# Designing a minibinder against a Bacteroidales C4-dicarboxylate ABC transporter

The target is a C4-dicarboxylate ABC transporter from Bacteroidales, or possibly one domain of it.

Target sequence: MPARVKVADILKPIDEVKTQAYFGRHLHTLGLIKWILSQIGPADVWVSSYSTSEEFLRGFRLMRDSGSISSAKMLLDVKASKKTVHLWRLMSACFDDVYLGENHSKVTLFRNVQHVVSVVTSQNQTYGSRDESTIITTEPQVFADLFNGYTSHCDNQSLRINGNYSGVTQQSARAGREPDSDLGDVRSFGY

Starting binder: MTDEELEDFLADPFSEDFAIAVEMYEEAERRGDEEGEERAIEFYEDALERYLYPFLRLKRRRNR

The predicted pose of the binder on its target:
Amino acid sequence: MPARVKVADILKPIDEVKTQAYFGRHLHTLGLIKWILSQIGPADVWVSSYSTSEEFLRGFRLMRDSGSISSAKMLLDVKASKKTVHLWRLMSACFDDVYLGENHSKVTLFRNVQHVVSVVTSQNQTYGSRDESTIITTEPQVFADLFNGYTSHCDNQSLRINGNYSGVTQQSARAGREPDSDLGDVRSFGY
Amino acid sequence: MTDEELEDFLADPFSEDFAIAVEMYEEAERRGDEEGEERAIEFYEDALERYLYPFLRLKRRRNR
């Protein structure tokens, strides 16, 4: 069996170069996220993709649960219909908000008090075997431009579905009228 | 009704229908009903068509 390629064998540390790129099939989005967070510490994360997977979401959730990801938002394409419904419970455990829009971007943005990092890739949140291209940069202007575009899309061109990870207080606002009353309107079909 | 109020009005019914679609899917999955799973996805897609398009039209008008 071929040896597993490590991200550190492909990429230089974030503090050594401002911008680097990879073209190939051995750099996967989940592993890249984990590798970046290991260098910058806990961060807020914004992800977008055309498609997602259970494998990506399980790994992402572990990073949320461990505190490596301080807050998270997802922008997912509306045509990922089966994945959106099928994986919703797992997605809602990963993200504070999920946005559904006409989106073909595949970016991951990281921010904490000391760092910004931007990832632009051809790769979805899936574990594919094709060559993909990825750019990783710490340039502040690139982060600002991508972040502004991402948030504008979420605010203006997407429907928002609140996740459960930090939505506990929002859940109570709708569901807390009576012991059974979180089921007291049309939304009560077995939830 | 303002455009913001209309956008909120459209988003609430979508969230309701999305929750229904998720429950339909999970129930069908529990009983191994692949046709039921497909019906749940179709219900979700119908909800997208009913609510997403009007929402996007309102947003595009405001962005012009």

All structures and outcomes here come from computer predictions, not from measurements at the bench.

## The aromatic side chains of the two helices

What happens when the binder takes Phe14 to Leu, Glu23 to Arg and Phe55 to Tyr together? The design is expected to be a weaker binder than the starting one. Originally, Phe14 rests on the target's Leu100, Leu159 and Ile161, Phe55 lies against its Ser158 and Leu159, and Glu23 only grazes its Arg89. The mutant cannot be placed reliably on the target, so its contacts are unknown, and the blame cannot be assigned to any one mutation.

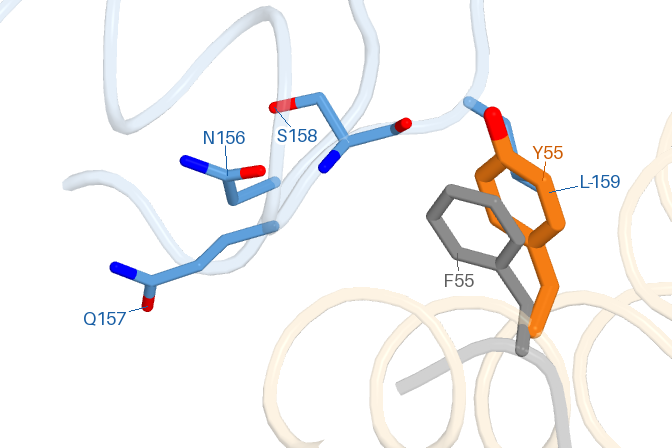
Phe55 to Tyr, laid onto the earlier pose near the target's Asn156, Gln157, Ser158 and Leu159, with the old side chain gray, the new one orange and target residues blue. Each close-up shows one of several predicted models, with close polar atoms joined by dashes; some don't hold up in repeat predictions, and the text doesn't count them.

How does Phe18 to Gln fare in the first helix? Predicted affinity falls. In the starting design, the ring sits against the target's Thr84, Trp88 and Ile161. The mutant has no dependable pose, but a polar amide is plausibly a poor partner for this largely hydrophobic patch.

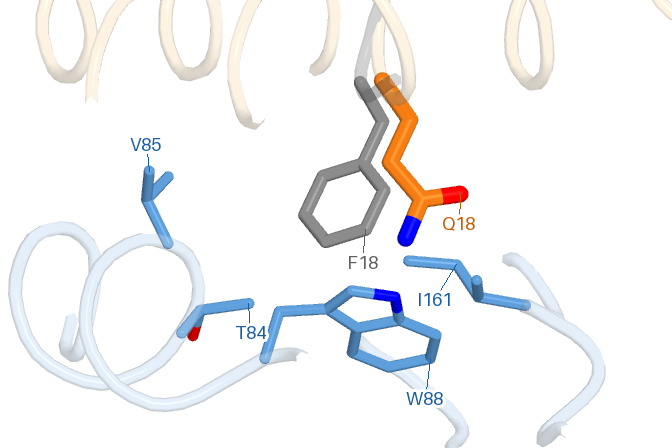
Phe18 to Gln, laid onto the earlier pose beside the target's Thr84, Val85, Trp88 and Ile161.

What about Phe14 to Tyr, which adds only a hydroxyl? This design is far inferior to the start by the score, and its placement is again uncertain. The target's Leu100, Leu159 and Ile161, which surround the original ring, have no side-chain groups that can hydrogen bond. The hydroxyl may crowd the site or be buried without a partner.

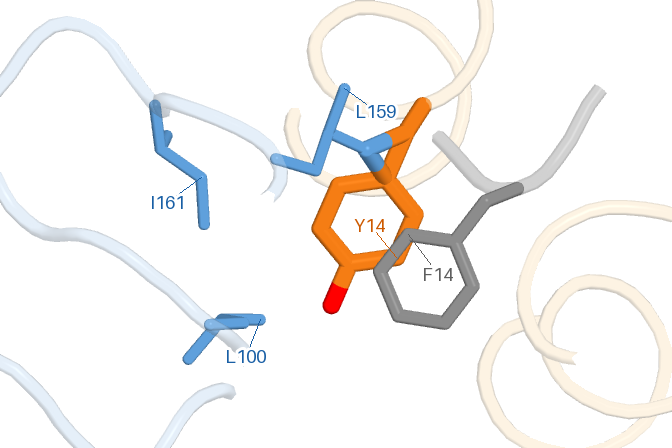
Phe14 to Tyr among the target's Leu100, Leu159 and Ile161.

What does Tyr44 to Phe do in the second helix? Predicted affinity rises sharply, and this design becomes the current lead. Tyr44 touches the target's Ser81, Thr84, Val85 and Leu100; in a shifted pose, Phe44 keeps Ser81 and Val85. Elsewhere, binder Phe18 reaches the target's Asn162 and Gly163, and binder Leu52 reaches its Leu100. The hydroxyl has no modelled hydrogen bond to the target, so removing it may spare the cost of burying a polar group and let the helices settle differently.

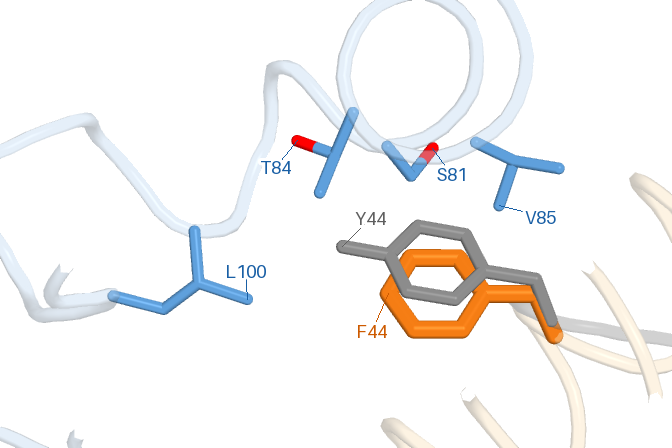
Tyr44 to Phe by the target's Ser81, Thr84, Val85 and Leu100, with the old binder laid onto the new pose.

## The first helix, from Trp88 to Arg177 of the target

With Phe44 in place, what comes of Met24 to Phe? The design underperforms the current lead in silico. Met24 has no lasting contact with the target, whereas the new ring meets its Pro179 and Phe189. However, the binder shifts: its Phe14 and Leu52 both leave the target's Leu100, and its Glu45 loses a hydrogen bond to the target's Ser81. The new contacts, including one from binder Phe44 to that same Leu100, apparently do not make up for these losses.

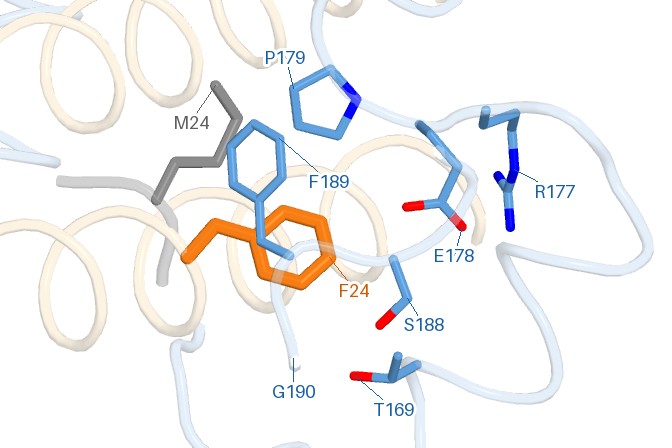
Met24 to Phe near the target's Arg177, Pro179 and Phe189.

How does the current lead respond to Ile20 to Met? The mutation is expected to hurt badly. Ile20 leans on the target's Arg177, but the methionine finds no stable partner. As the pose moves, binder Phe14 slips off the target's Leu100, and binder Phe18 leaves its Asn162 and Gly163. A branched side chain may hold this position better than a flexible, unbranched one.

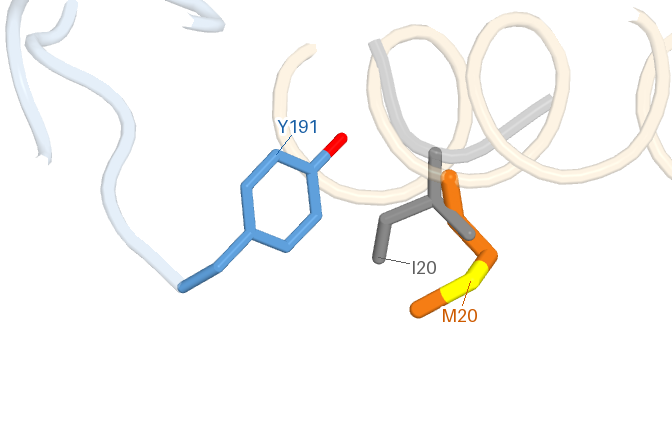
Ile20 to Met near the target's Tyr191, with the old binder laid onto the new pose.

And Ile20 to Arg? This design, too, is expected to be a much weaker binder than the current lead. The contact with the target's Arg177 disappears, and binder Phe14 and Leu52 lose its Leu100. Repulsion between the arginines could contribute, but neutral methionine also fares poorly, so the loss of isoleucine's shape is the simpler explanation for both.

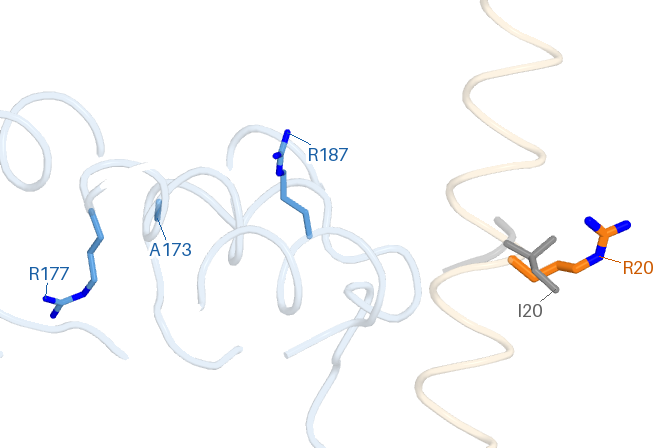
Ile20 to Arg near the target's Ala173, Arg177 and Arg187.

What is the joint effect of Val22 to Ile, Glu45 to Gln and Leu56 to Asn? The design is inferior to the current lead by the score. Ile22 keeps the target's Trp88 and adds its Val85. Gln45 still hydrogen bonds to the target's Ser81 but no longer packs against it, and Asn56 gives up the leucine's contact with the target's Ser158. Binder Phe14 again leaves the target's Leu100, though the mutations' separate effects cannot be untangled.

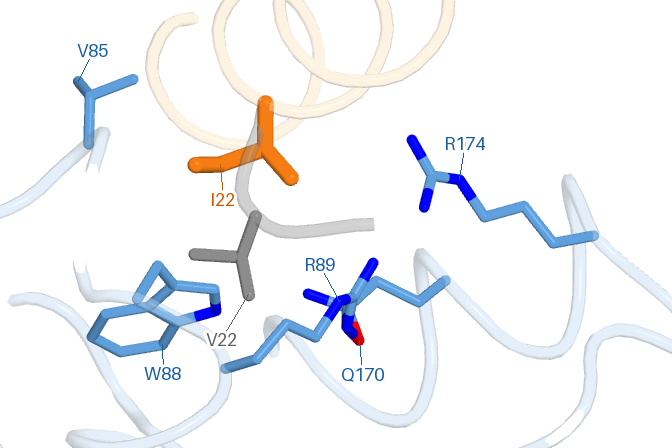
Val22 to Ile beside the target's Val85, Trp88 and Arg89.

What follows from Asp17 to Glu, which keeps the charge and adds a carbon? Predicted affinity falls steeply. Asp17 only brushes the target's Arg177, and Glu17 makes no consistent contact. The binder moves, with its Phe14 leaving the target's Leu100 and its Phe18 leaving the target's Asn162 and Gly163. The local contacts do not explain so large an effect.

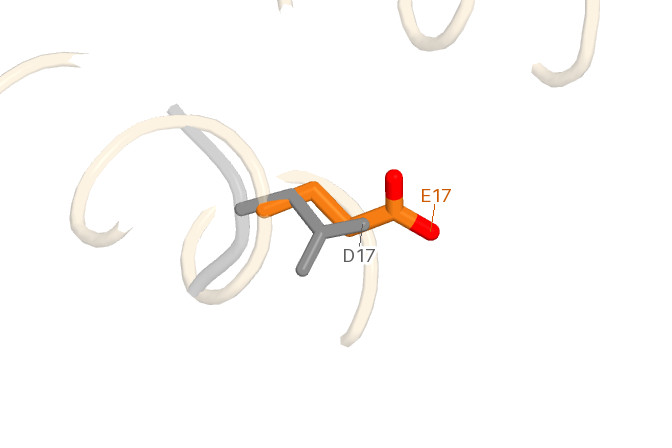
Asp17 to Glu, with the old binder laid onto the new pose and no target residue close enough to draw.

How does a different ring behave in Met24 to His? The design underperforms the current lead in silico by a wide margin. Unlike methionine, histidine reaches the target's Pro179, but binder Phe14 and Phe18 lose the same partners as with Glu17. Both rings tried at position 24 gain a peripheral contact while the pose shifts, which suggests that reaching for this edge unsettles the main interface.

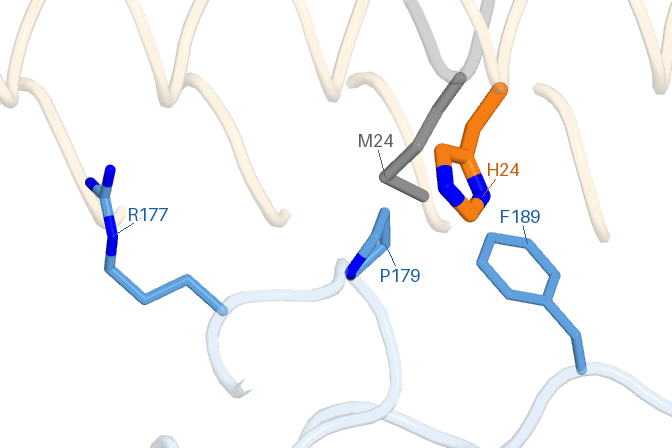
Met24 to His near the target's Arg177, Pro179 and Phe189.

What does trimming Val22 to Ala do? It is expected to hurt considerably. Alanine still touches the target's Trp88, as valine does, but the pose changes and binder Phe14 and Phe18 suffer those same losses. Valine's extra methyl groups probably help to brace the helix against the tryptophan.

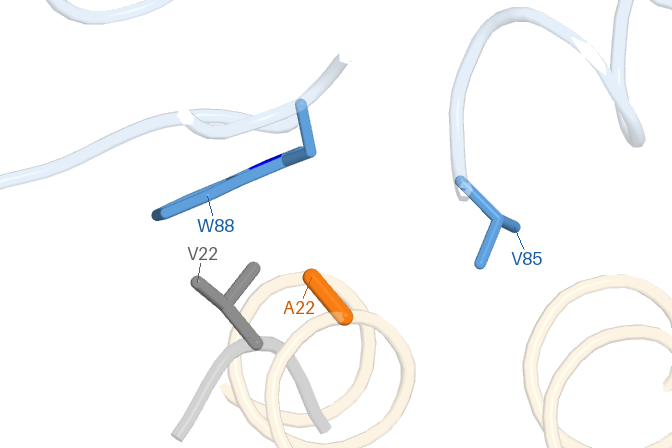
Val22 to Ala beside the target's Val85 and Trp88.

## Around Leu159, Ile161 and Val78 of the target

What is the effect of Ser15 to Leu? The design is expected to be a stronger binder and becomes the current lead. Serine scarcely reaches the target's Asn162 and Tyr165, whereas leucine nestles against its Leu159, Ile161 and Tyr165. Covering this hydrophobic stretch of loop is the likely benefit. Binder Phe18 lets go of the target's Asn162 and Gly163 here too, so those contacts appear dispensable.

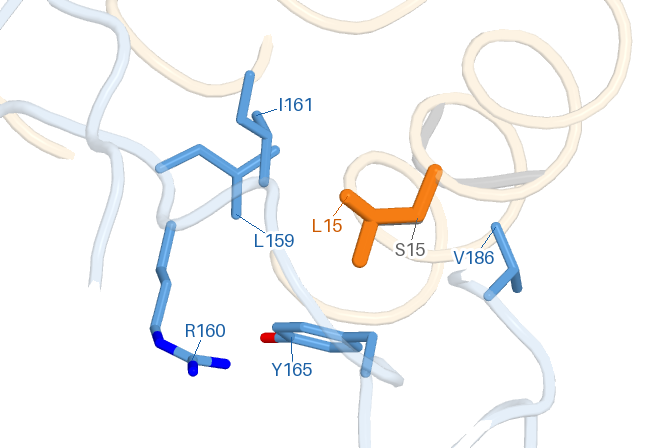
Ser15 to Leu near the target's Leu159, Ile161 and Tyr165, with the old binder laid onto the new pose.

With Phe44 and Leu15 carried forward, does Leu48 to Val matter? Predicted affinity stays about level, and the current lead stands. Leu48 only skims the target's Val78 and Ser81, and valine makes no regular contact. Binder Leu52 picks up the target's Val78, while binder Glu45 loses its hydrogen bond to the target's Ser81. These small changes may offset each other.

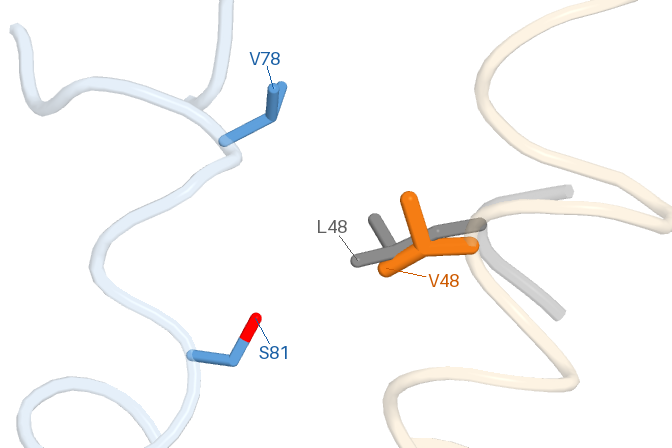
Leu48 to Val near the target's Val78 and Ser81.

How does Phe18 to Leu compare? It performs much like the current lead in silico and is not kept. Leucine loses the ring's contact with the target's Thr84 but retains its Trp88 and Ile161, while binder Ala21 and Val22 come to rest on its Val85. Given the earlier result with glutamine, albeit in a different background, position 18 seems to need hydrophobic bulk more than aromaticity.

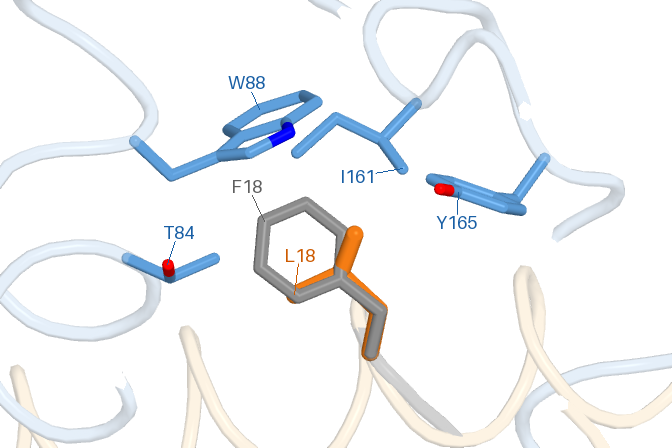
Phe18 to Leu by the target's Thr84, Trp88, Ile161 and Tyr165, with the old binder laid onto the new pose.

What do Pro13 to Asn, Ile41 to Val and Leu56 to Met do together? The design is superior by the score, so all three mutations enter the current lead. Neither residue at position 13 holds a contact with the target, and Val41 keeps the target's Lys82 but loses its Val85. Leu56 lies on the target's Glu102 and Ser158, whereas Met56 spans its Val78, Gly101 and Glu102.

Near the binder's N terminus, Glu7 gains a hydrogen bond to the target's Tyr165, and Asp8 meets its Ser166. Methionine's reach or a freer backbone without proline could contribute, but none of these mutations is tested alone.

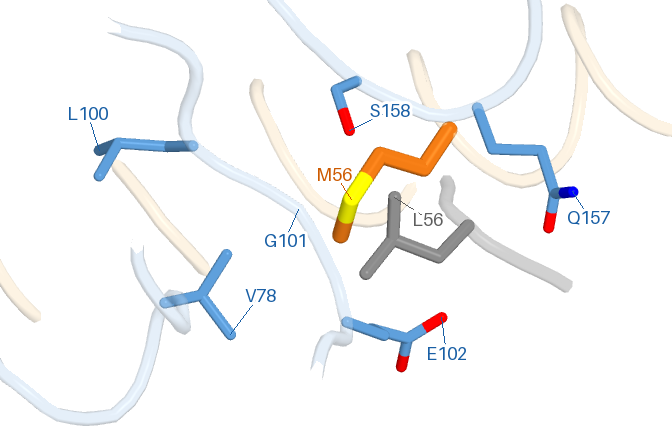
Leu56 to Met near the target's Val78, Leu100, Gly101 and Glu102.

## The margins of the first helix

What does Glu23 to Arg do by itself? The design is on a par with the current lead by the score and is not adopted. Neither side chain engages the target consistently, which probably explains why reversing the charge matters so little. This hints that the earlier triple mutant suffers from its changes at position 14 or 55, although the background now differs.

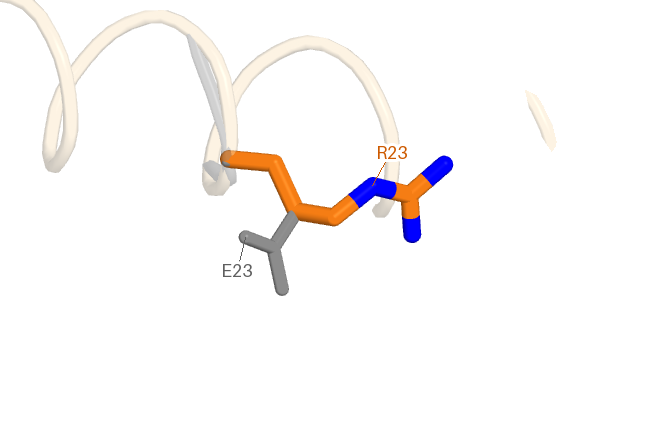
Glu23 to Arg, with the old binder laid onto the new pose and no target residue close enough to draw.

How about Phe9 to Tyr? The mutation is expected neither to help nor to hurt appreciably, and Phe9 stays. Phenylalanine has no persistent target contact here, and tyrosine just brushes the target's Arg187. Unlike at positions 14 and 44, the hydroxyl lies outside the main contact area, where it presumably costs little.

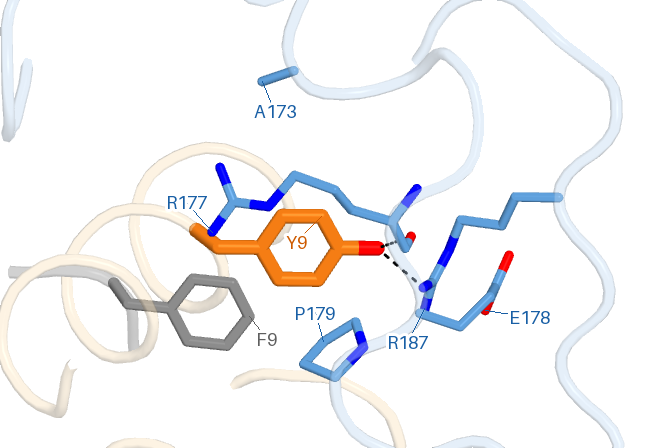
Phe9 to Tyr near the target's Arg177, Pro179 and Arg187.

## What this target wants from a binder

The best design carries Tyr44 to Phe, Ser15 to Leu, Pro13 to Asn, Ile41 to Val and Leu56 to Met. It has a confidently modelled interface and is expected to be a much stronger binder than the start.

Final binder: MTDEELEDFLADNFLEDFAIAVEMYEEAERRGDEEGEERAVEFFEDALERYLYPFMRLKRRRNR

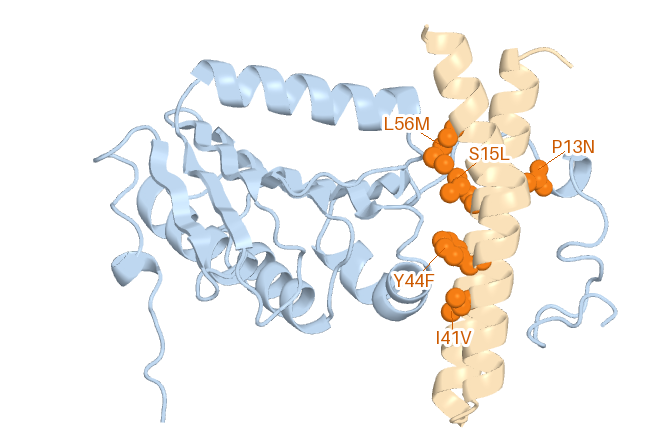
The final complex, with the target pale blue, the binder pale orange and side chains that differ from the start as orange spheres.

The predictions favor a hydrophobic center. They prefer phenylalanine to tyrosine at binder position 14, against the target's Leu100 and Leu159, and at position 44, against its Ser81, Thr84, Val85 and Leu100 in the final pose. They favor leucine at position 15 for the target's Leu159, Ile161 and Tyr165. Against its Trp88, they accept phenylalanine or leucine at position 18 and prefer valine to alanine at 22. Binder Leu52, Phe55 and Met56 extend this surface, though their individual contributions are untested.

Polar contacts surround the center in the final model, with salt bridges from binder Asp17, Glu26 and Arg60 to the target's Arg177, Arg89 and Glu102, respectively. The predictions favor keeping the binder's Asp17 and Ile20, even though Ile20 has no steady target contact in the final pose, and they tolerate the substitutions tried at positions 9, 23 and 48.

They disfavor polar groups in the hydrophobic center, a ring at position 24 and changes that draw binder Phe14 away from the target's Leu100, a loss shared by many of the designs predicted to bind more weakly.